# Fitting a minibinder to the penicillinase repressor

A tryptophan marks one edge of the binding site on the penicillinase repressor, a bacterial protein that controls β-lactamase production. From there the site runs across helices and loops, mixing hydrophobic and charged side chains.

The target sequence is: MSNADKSAAKPSQSELAILKSLWSSGRQSAREIHDAVSADLGWSYSSTRKTLDRMVDKGLLATQDVHGIRVYAAGVTKLATIAAMTRDFAARVLEINGALPVTAFTDSRLLSEDELNELQAMLDEGDDEGEAR

The starting minibinder, 68 residues long, is: KGPRKGETPEEAVARIEKEIRKFIADFSYLIPPGSGLIAAILRILYEALTDDDKKLWKPLFEKMIAEQ

Here is the predicted structure of the unmutated complex.
């Protein structure tokens, strides 16, 4: 199942910091990512590289070789990550297992109508798992 | 949901406030503060609560939303 294989779990706080850098700046080498996040994470370069490799394995990042240098790109969208984090918090902390009424997003200036529809679809995918039975 | 066994309502509110603040902190990696999206997400979560949980958590959610 190709789409299911690409569905990543909720990123950890450290993984979010790395994704934020990539969403903001585009593709980056391991050194560029490390320099962007090391103050926040307090990691060695070796720890950053190991985390990047694990994130690739988890589907959170994609890689490409550009002129002989390995670069990393976010493998999940910001919107998909928002949906995953919201669904996880709703279910785990608030014990909400039903549909989330996304109509409250109508006045958000960060989301276009297309982005709101996409967010609704991503949140409904979590609910579809329960309905499919 | 509401207070756990042996927990006062005040303790339950403090526990959930801590979790909401952690959730918002994680979102700070994604979204600029003041964008309105975090507030919108908090409103969505509030509206999905049961009526009983809404009564318990309304002041907390109003506070958290106002801080965004």
């Amino acid at each position: 199942m190709s789409n299911a294989d690409k569905s990543a779990a909720k990123p950890s706080q450290s993984e979010l910091a790395i994704l934020k850098s990539l969403w903001s700046s585009g593709r980056q080498s391991a050194r560029e990512i490390h320099d962007a996040v090391s103050a926040d994470l307090g990691w060695s370069y070796s720890s950053t590289r190991k985390t990047l490799d694990r994130m690739v394995d988890k589907g959170l990042l994609a890689t490409q070789d550009v002129h002989g240098i390995r670069v990393y790109a976010a493998g999940v969208t910001k919107l998909a990550t928002i949906a995953a984090m919201t669904r996880d918090f709703a279910a785990r902390v608030l014990e909400i297992n039903g549909a989330l009424p996304v109509t409250a997003f109508t006045d958000s200036r960060l989301l276009s109508e297309d982005e709101l529809n996409e967010l609704q679809a991503m949140l409904d995918e979590g609910d579809d798992e329960g309905e499919a039975r | 949901k509401g207070p756990r066994k042996g927990e006062t309502p005040e303790e339950a509110v403090a526990r959930i406030e801590k979790e909401i603040r952690k959730f918002i902190a994680d979102f700070s990696y994604l979204i600029p503060p003041g964008s309105g999206l975090i507030a919108a997400i908090l409103r969505i979560l509030y509206e999905a609560l049961t009526d009983d949980d809404k009564k318990l958590w309304k002041p907390l959610f109003e506070k958290m939303i106002a801080e965004q």

Each trial alters the best design so far, called the incumbent, and is compared with it. All structures and effects on binding here are computed, not measured in a laboratory.

## 1. Position 16

Does isoleucine 16 to valine strengthen, weaken or preserve binding? It preserves it, by the computed estimate, so the starting design stays. In the binder's first helix, isoleucine only grazes target Val93 and Leu94. The smaller valine rests against Val93, a minor rearrangement.

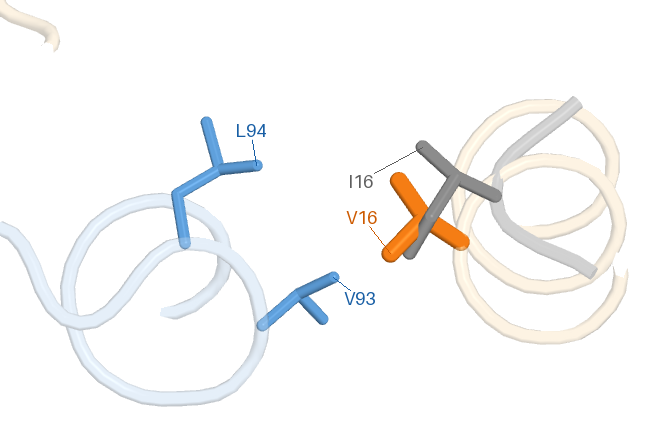
Isoleucine 16 (gray) to valine (orange), with target Val93 and Leu94 in blue. Throughout, dashed lines are the polar contacts of just the one model drawn; the text follows the consensus of the predictions, so the two can differ.

## 2. Position 1

Would one expect lysine 1 to isoleucine to weaken binding? No, comparable binding is expected, and the incumbent stands. This terminal residue loses a backbone hydrogen bond to target Glu95, but still touches it and adds a hydrophobic contact with neighboring Leu94.

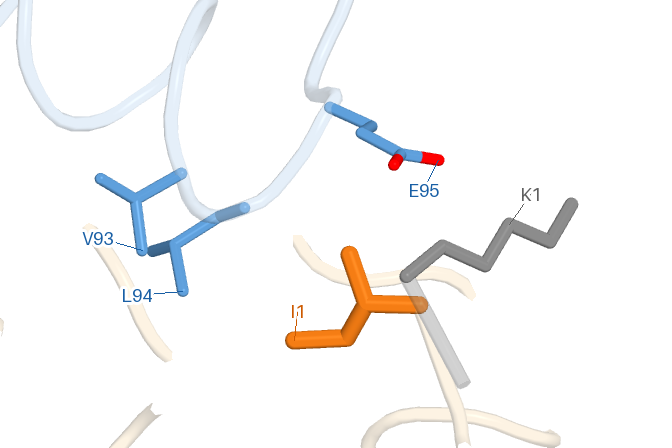
Lysine 1 to isoleucine, beside target Val93, Leu94 and Glu95.

## 3. Positions 23 and 41

Is binding better after phenylalanine 23 to tyrosine and isoleucine 41 to histidine? No, it is predicted to be worse, and both are dropped. Binder Tyr23 keeps target Phe89 but leaves Met85 and Thr86, hydrogen bonding instead to Lys10, Asp88 and Arg92. In the second helix, binder His41 trades target Phe105 for a hydrogen bond to Thr86. The new bonds may not repay the lost hydrophobic packing, though neither substitution is tested alone.

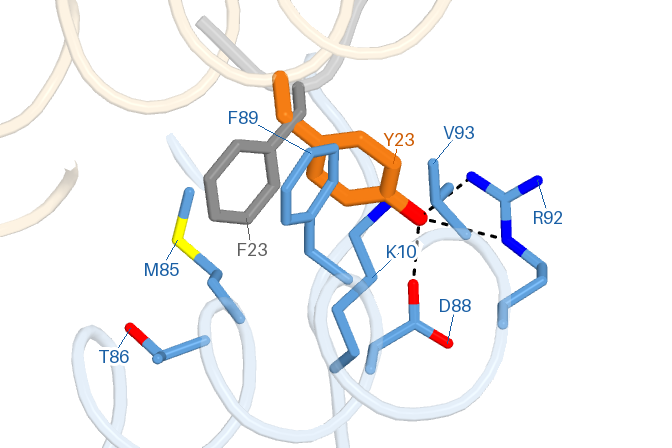
Phenylalanine 23 to tyrosine, with target Lys10, Met85, Asp88, Phe89 and Arg92.

## 4. Position 19

Does glutamate 19 to lysine make a weaker or stronger partner? Neither, according to the prediction, so glutamate stays. Lysine keeps target Val93 but loses Phe89, and contacts with target Met85 and Val102 lapse elsewhere. The charge at this first-helix position seems to matter little here.

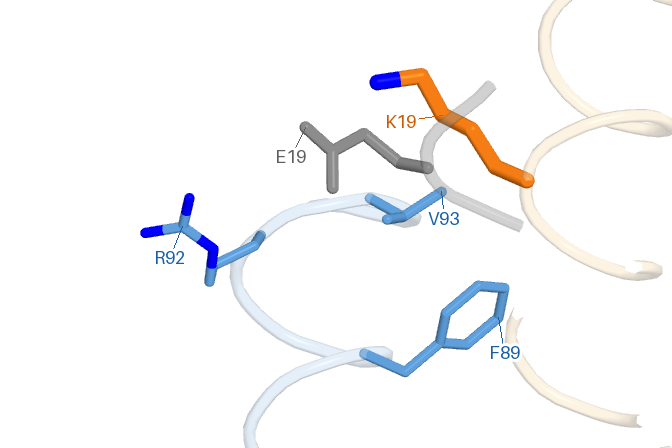
Glutamate 19 to lysine, near target Phe89, Arg92 and Val93.

## 5. Positions 29 and 37

Would tyrosine 29 to tryptophan with leucine 37 to phenylalanine bind better or worse than the incumbent? About the same, as modelled, and neither is kept. Binder Trp29 exchanges packing against target Leu16, Ala17 and Lys20 for a backbone hydrogen bond to Lys20. Binder Phe37 holds target Leu111 and reaches Ile82, but gives up Phe105 and Leu110.

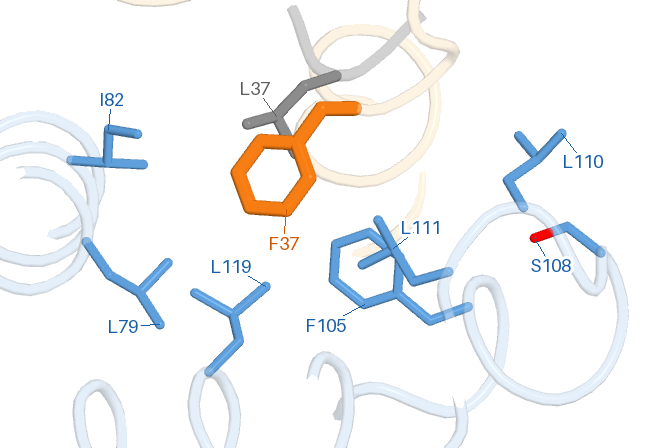
Leucine 37 to phenylalanine, among target Ile82, Phe105, Leu110 and Leu111.

## 6. Positions 30 and 45

Do leucine 30 to valine and leucine 45 to serine enhance affinity? No, predicted affinity is comparable, so both leucines remain. Binder Val30 loses target Leu16 but gains Lys78 and Ile82. Binder Ser45 largely withdraws from target Phe89, Ala90 and Leu94, while binder Leu42 comes against Phe89, perhaps compensating.

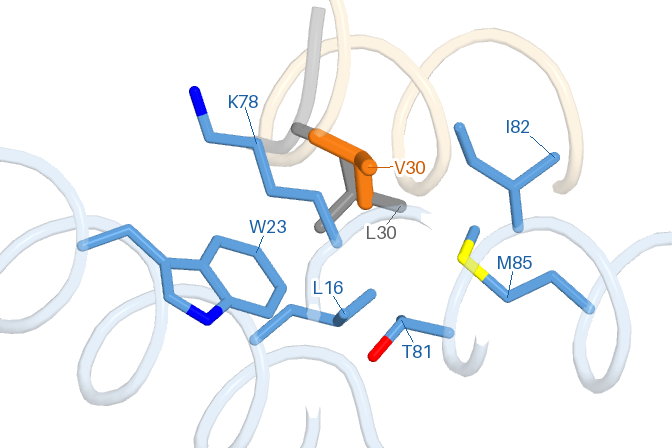
Leucine 30 to valine, with target Leu16, Trp23, Lys78, Ile82 and Met85.

## 7. Positions 23 and 44

What is the best estimate for phenylalanine 23 to tryptophan with isoleucine 44 to glutamine? Predicted binding is preserved, and the incumbent stays. Binder Trp23 retains only target Phe89, while binder Gln44 leaves target Leu100, Pro101, Val102 and Phe105 for Ala104. The contacts do not explain why these losses are tolerated.

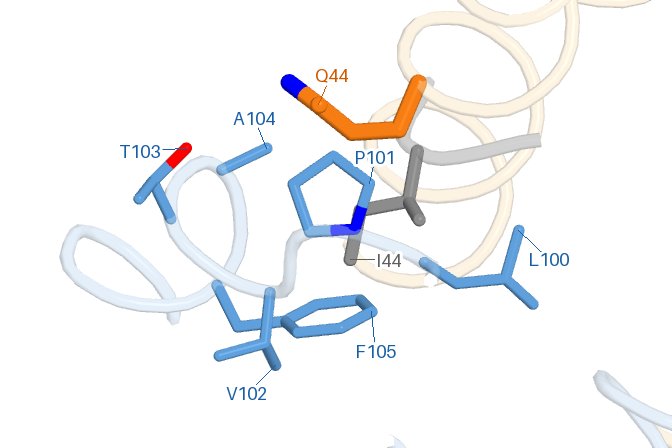
Isoleucine 44 to glutamine, along target Leu100 through Phe105.

## 8. Positions 22 and 30

Should we anticipate weaker binding from lysine 22 to methionine and leucine 30 to serine? No, similar binding is expected, and neither carries forward. Binder Lys22 only brushes target Gln13, and methionine finds no lasting partner. Binder Ser30 gives up packing against target Leu16, Trp23 and Met85, a loss that goes surprisingly unpunished.

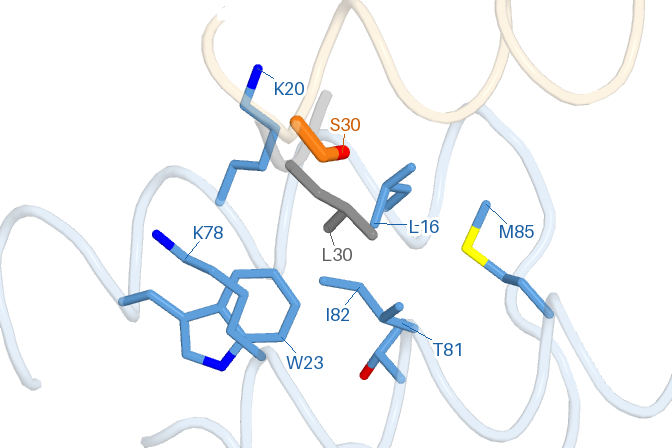
Leucine 30 to serine, facing target Leu16, Lys20, Trp23 and Met85.

## 9. Positions 23 and 30

Is binding better after phenylalanine 23 to lysine and leucine 30 to aspartate? No, it is predicted to be far worse, and the pair is discarded. The binder cannot be placed reliably, so there are no new contacts to read. The original residues cover target Leu16, Trp23, Met85, Thr86 and Phe89. Burying charges against this mostly nonpolar surface is probably costly, since they must shed water.

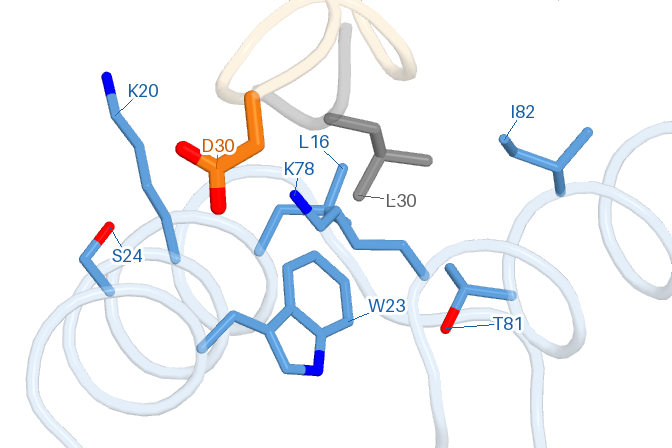
Leucine 30 to aspartate, with target Leu16, Lys20, Trp23 and Ile82.

## 10. Positions 26 and 45

Do aspartate 26 to asparagine and leucine 45 to phenylalanine make a weaker or stronger partner? Apparently neither, as computed, so the incumbent holds. Binder Asn26 shifts from target Leu16 to Gln13. Binder Phe45 keeps target Phe89, Ala90 and Leu94 and adds Thr86, suggesting there is room for a ring.

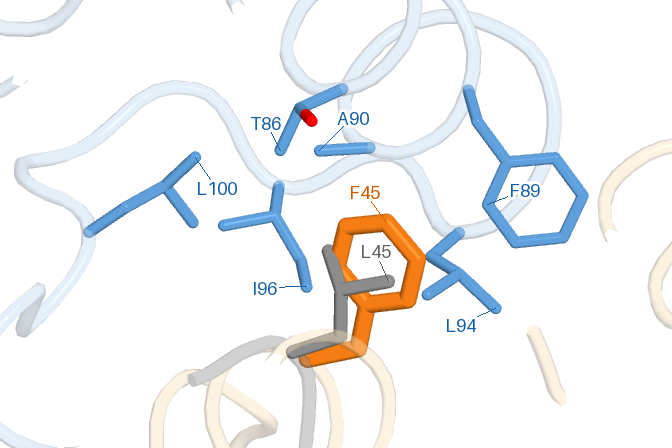
Leucine 45 to phenylalanine, beside target Thr86, Phe89, Ala90 and Leu94.

## 11. Positions 1 and 37

Would lysine 1 to serine with leucine 37 to phenylalanine bind better or worse? Better, the prediction says, and this becomes the incumbent. Binder Ser1 still touches target Glu95, without the backbone hydrogen bond. Binder Phe37 adds target Ile82 while keeping Phe105, Leu110 and Leu111, a fuller fit than in trial 5. That hydrophobic bridge plausibly helps, but the gain belongs to the pair.

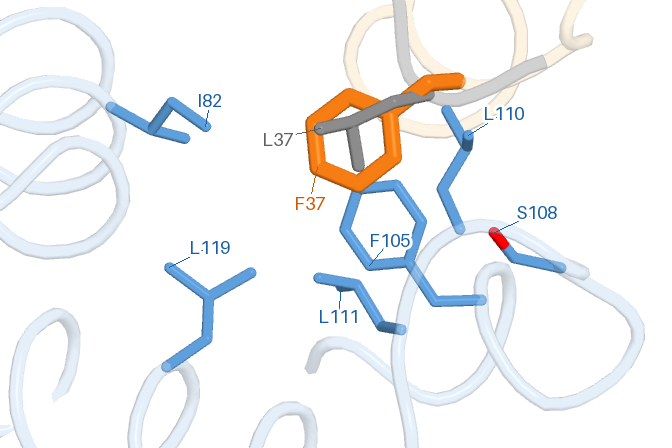
Leucine 37 to phenylalanine, with target Ile82, Phe105, Leu110 and Leu111.

## 12. Position 4

Does arginine 4 to aspartate enhance affinity? No, modelled affinity is comparable, and arginine stays. Neither side chain makes lasting contact with the target from this loop. A salt bridge appears between binder Asp26 and target Lys10, without evident benefit.

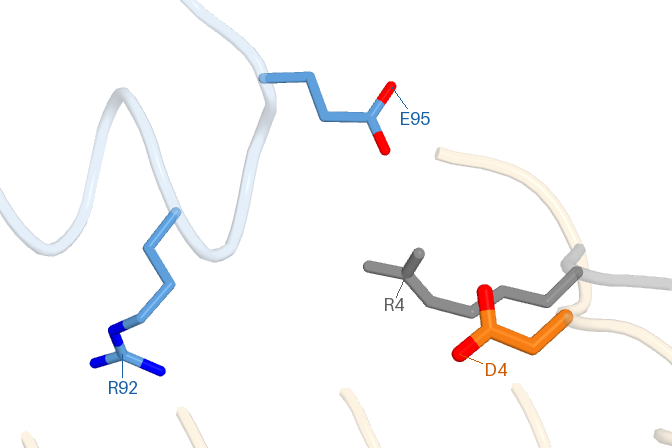
Arginine 4 to aspartate, shown with target Arg92 and Glu95.

## 13. Positions 27 and 37

Do phenylalanine 27 to threonine and phenylalanine 37 to tyrosine strengthen, weaken or preserve binding? They preserve it, by the computed estimate, and are not adopted. Both positions lose target Ile82, and binder Tyr37 also loses target Phe105. Their remaining contacts, with target Met85, Leu110 and Leu111, may suffice.

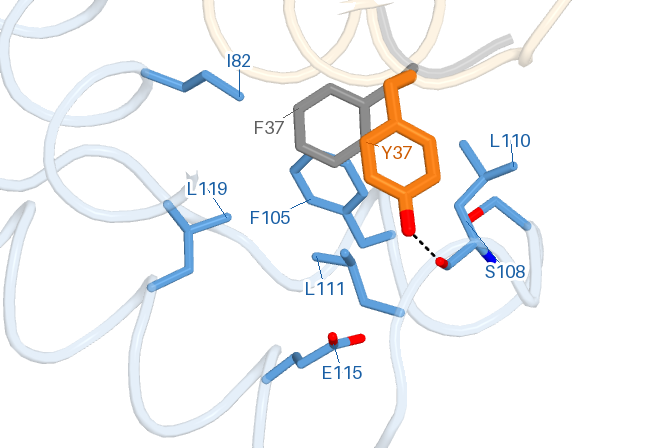
Phenylalanine 37 to tyrosine, near target Ile82, Phe105, Leu110 and Leu111.

## 14. Positions 27 and 29

Would one expect phenylalanine 27 to leucine and tyrosine 29 to isoleucine to weaken binding? No, better binding is expected, and both join the incumbent. Binder Leu27 keeps target Met85 but releases Ile82. Binder Ile29 keeps target Gln13 and Leu16, loses Ala17, and replaces packing against Lys20 with a backbone hydrogen bond. Binder Ile41 also gains target Thr86. The smaller side chains may let the helices settle more comfortably, though their separate contributions are unknown.

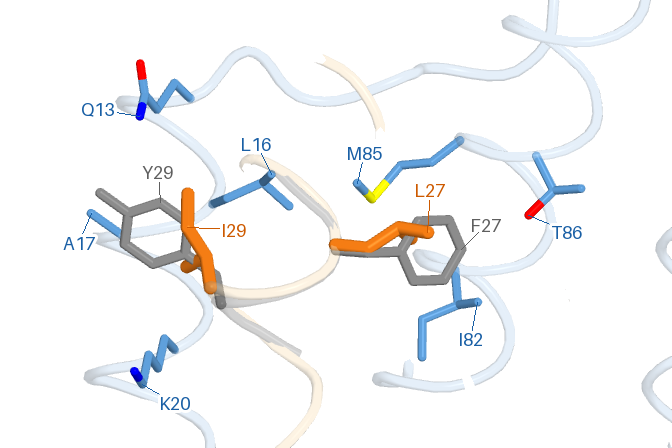
Tyrosine 29 to isoleucine and phenylalanine 27 to leucine, with target Gln13, Leu16, Lys20, Ile82 and Met85.

## 15. Position 30

Is binding better after leucine 30 to phenylalanine? Yes, it is predicted to be better, and the substitution carries forward. In the incumbent, leucine touches target Leu16, Trp23 and Thr81. The ring loses Thr81, keeps the others, and adds target Lys20, Lys78, Ile82 and Met85. Its broad face probably fills the space between these helical residues, where even lysines offer hydrocarbon stems to lean on.

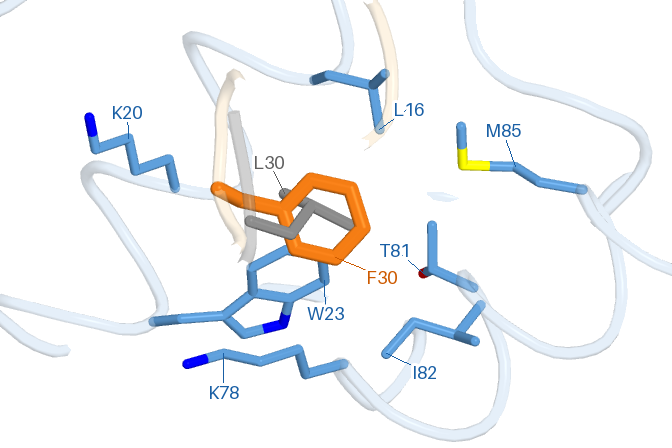
Leucine 30 to phenylalanine, among target Leu16, Lys20, Trp23, Lys78, Ile82 and Met85.

## 16. Position 37

Does phenylalanine 37 to tryptophan make a weaker or stronger partner? Neither, it appears from the prediction, so phenylalanine stays. Tryptophan keeps target Ile82, Phe105, Leu110 and Leu111 and reaches Leu79. The smaller ring may already cover the useful surface.

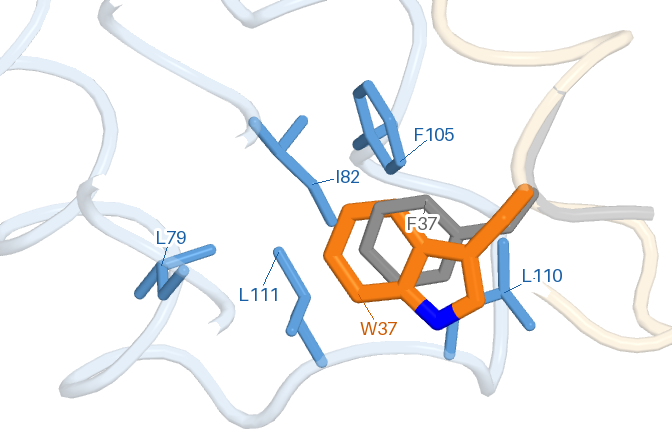
Phenylalanine 37 to tryptophan, with target Leu79, Ile82, Phe105, Leu110 and Leu111.

## 17. Positions 30 and 37

Would phenylalanine 30 to leucine with phenylalanine 37 to methionine bind better or worse? Worse than the incumbent, as modelled, so both rings stay. Binder Leu30 retreats to target Leu16, Trp23 and Thr81, while binder Met37 loses target Phe105 and Leu110. Undoing trial 15 likely contributes, but methionine's share is unclear.

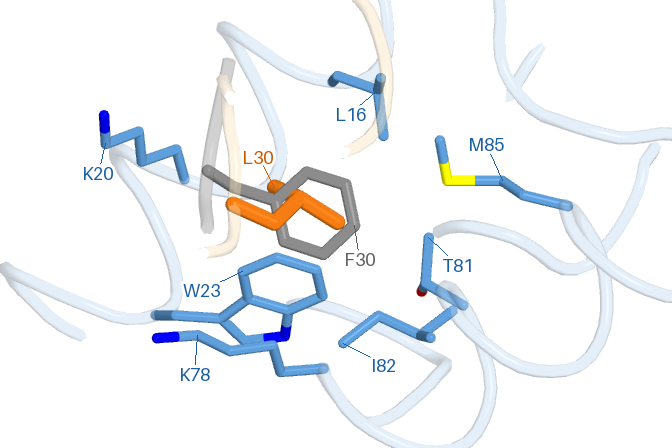
Phenylalanine 30 to leucine, beside target Leu16, Trp23, Thr81, Ile82 and Met85.

## What this target wants

The best design overall comes from trial 15: SGPRKGETPEEAVARIEKEIRKFIADLSIFIPPGSGFIAAILRILYEALTDDDKKLWKPLFEKMIAEQ

It carries Ser1, Leu27, Ile29, Phe30 and Phe37. Its predicted binding is far better than the starting design's, and its interface is modelled with confidence.

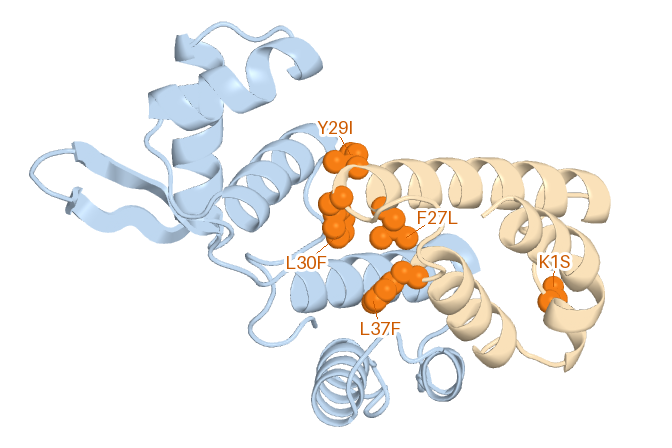
The final complex, with the target pale blue, the binder pale orange and side chains that differ from the start as orange spheres.

The predictions favor a broad hydrophobic face built mainly from the binder's first two helices. The clearest preference is phenylalanine at binder position 30, against target Trp23 and its neighbors. At binder position 37, phenylalanine spans target Ile82, Phe105, Leu110 and Leu111, and tryptophan does no better. At binder positions 27 and 29, leucine and isoleucine together are favored over the original aromatics.

Binder Phe23 and Leu45 cover the area around target Phe89, and binder Ile44 meets target Leu100, Val102 and Phe105, although each can be replaced in some combination without predicted loss. Single changes at binder positions 1, 4, 16 and 19 make little difference.

Some polar substitutions are tolerated, but the predictions argue against charging binder positions 23 and 30 together, trading packing for hydrogen bonds at 23 and 41 together, or removing both rings at 30 and 37.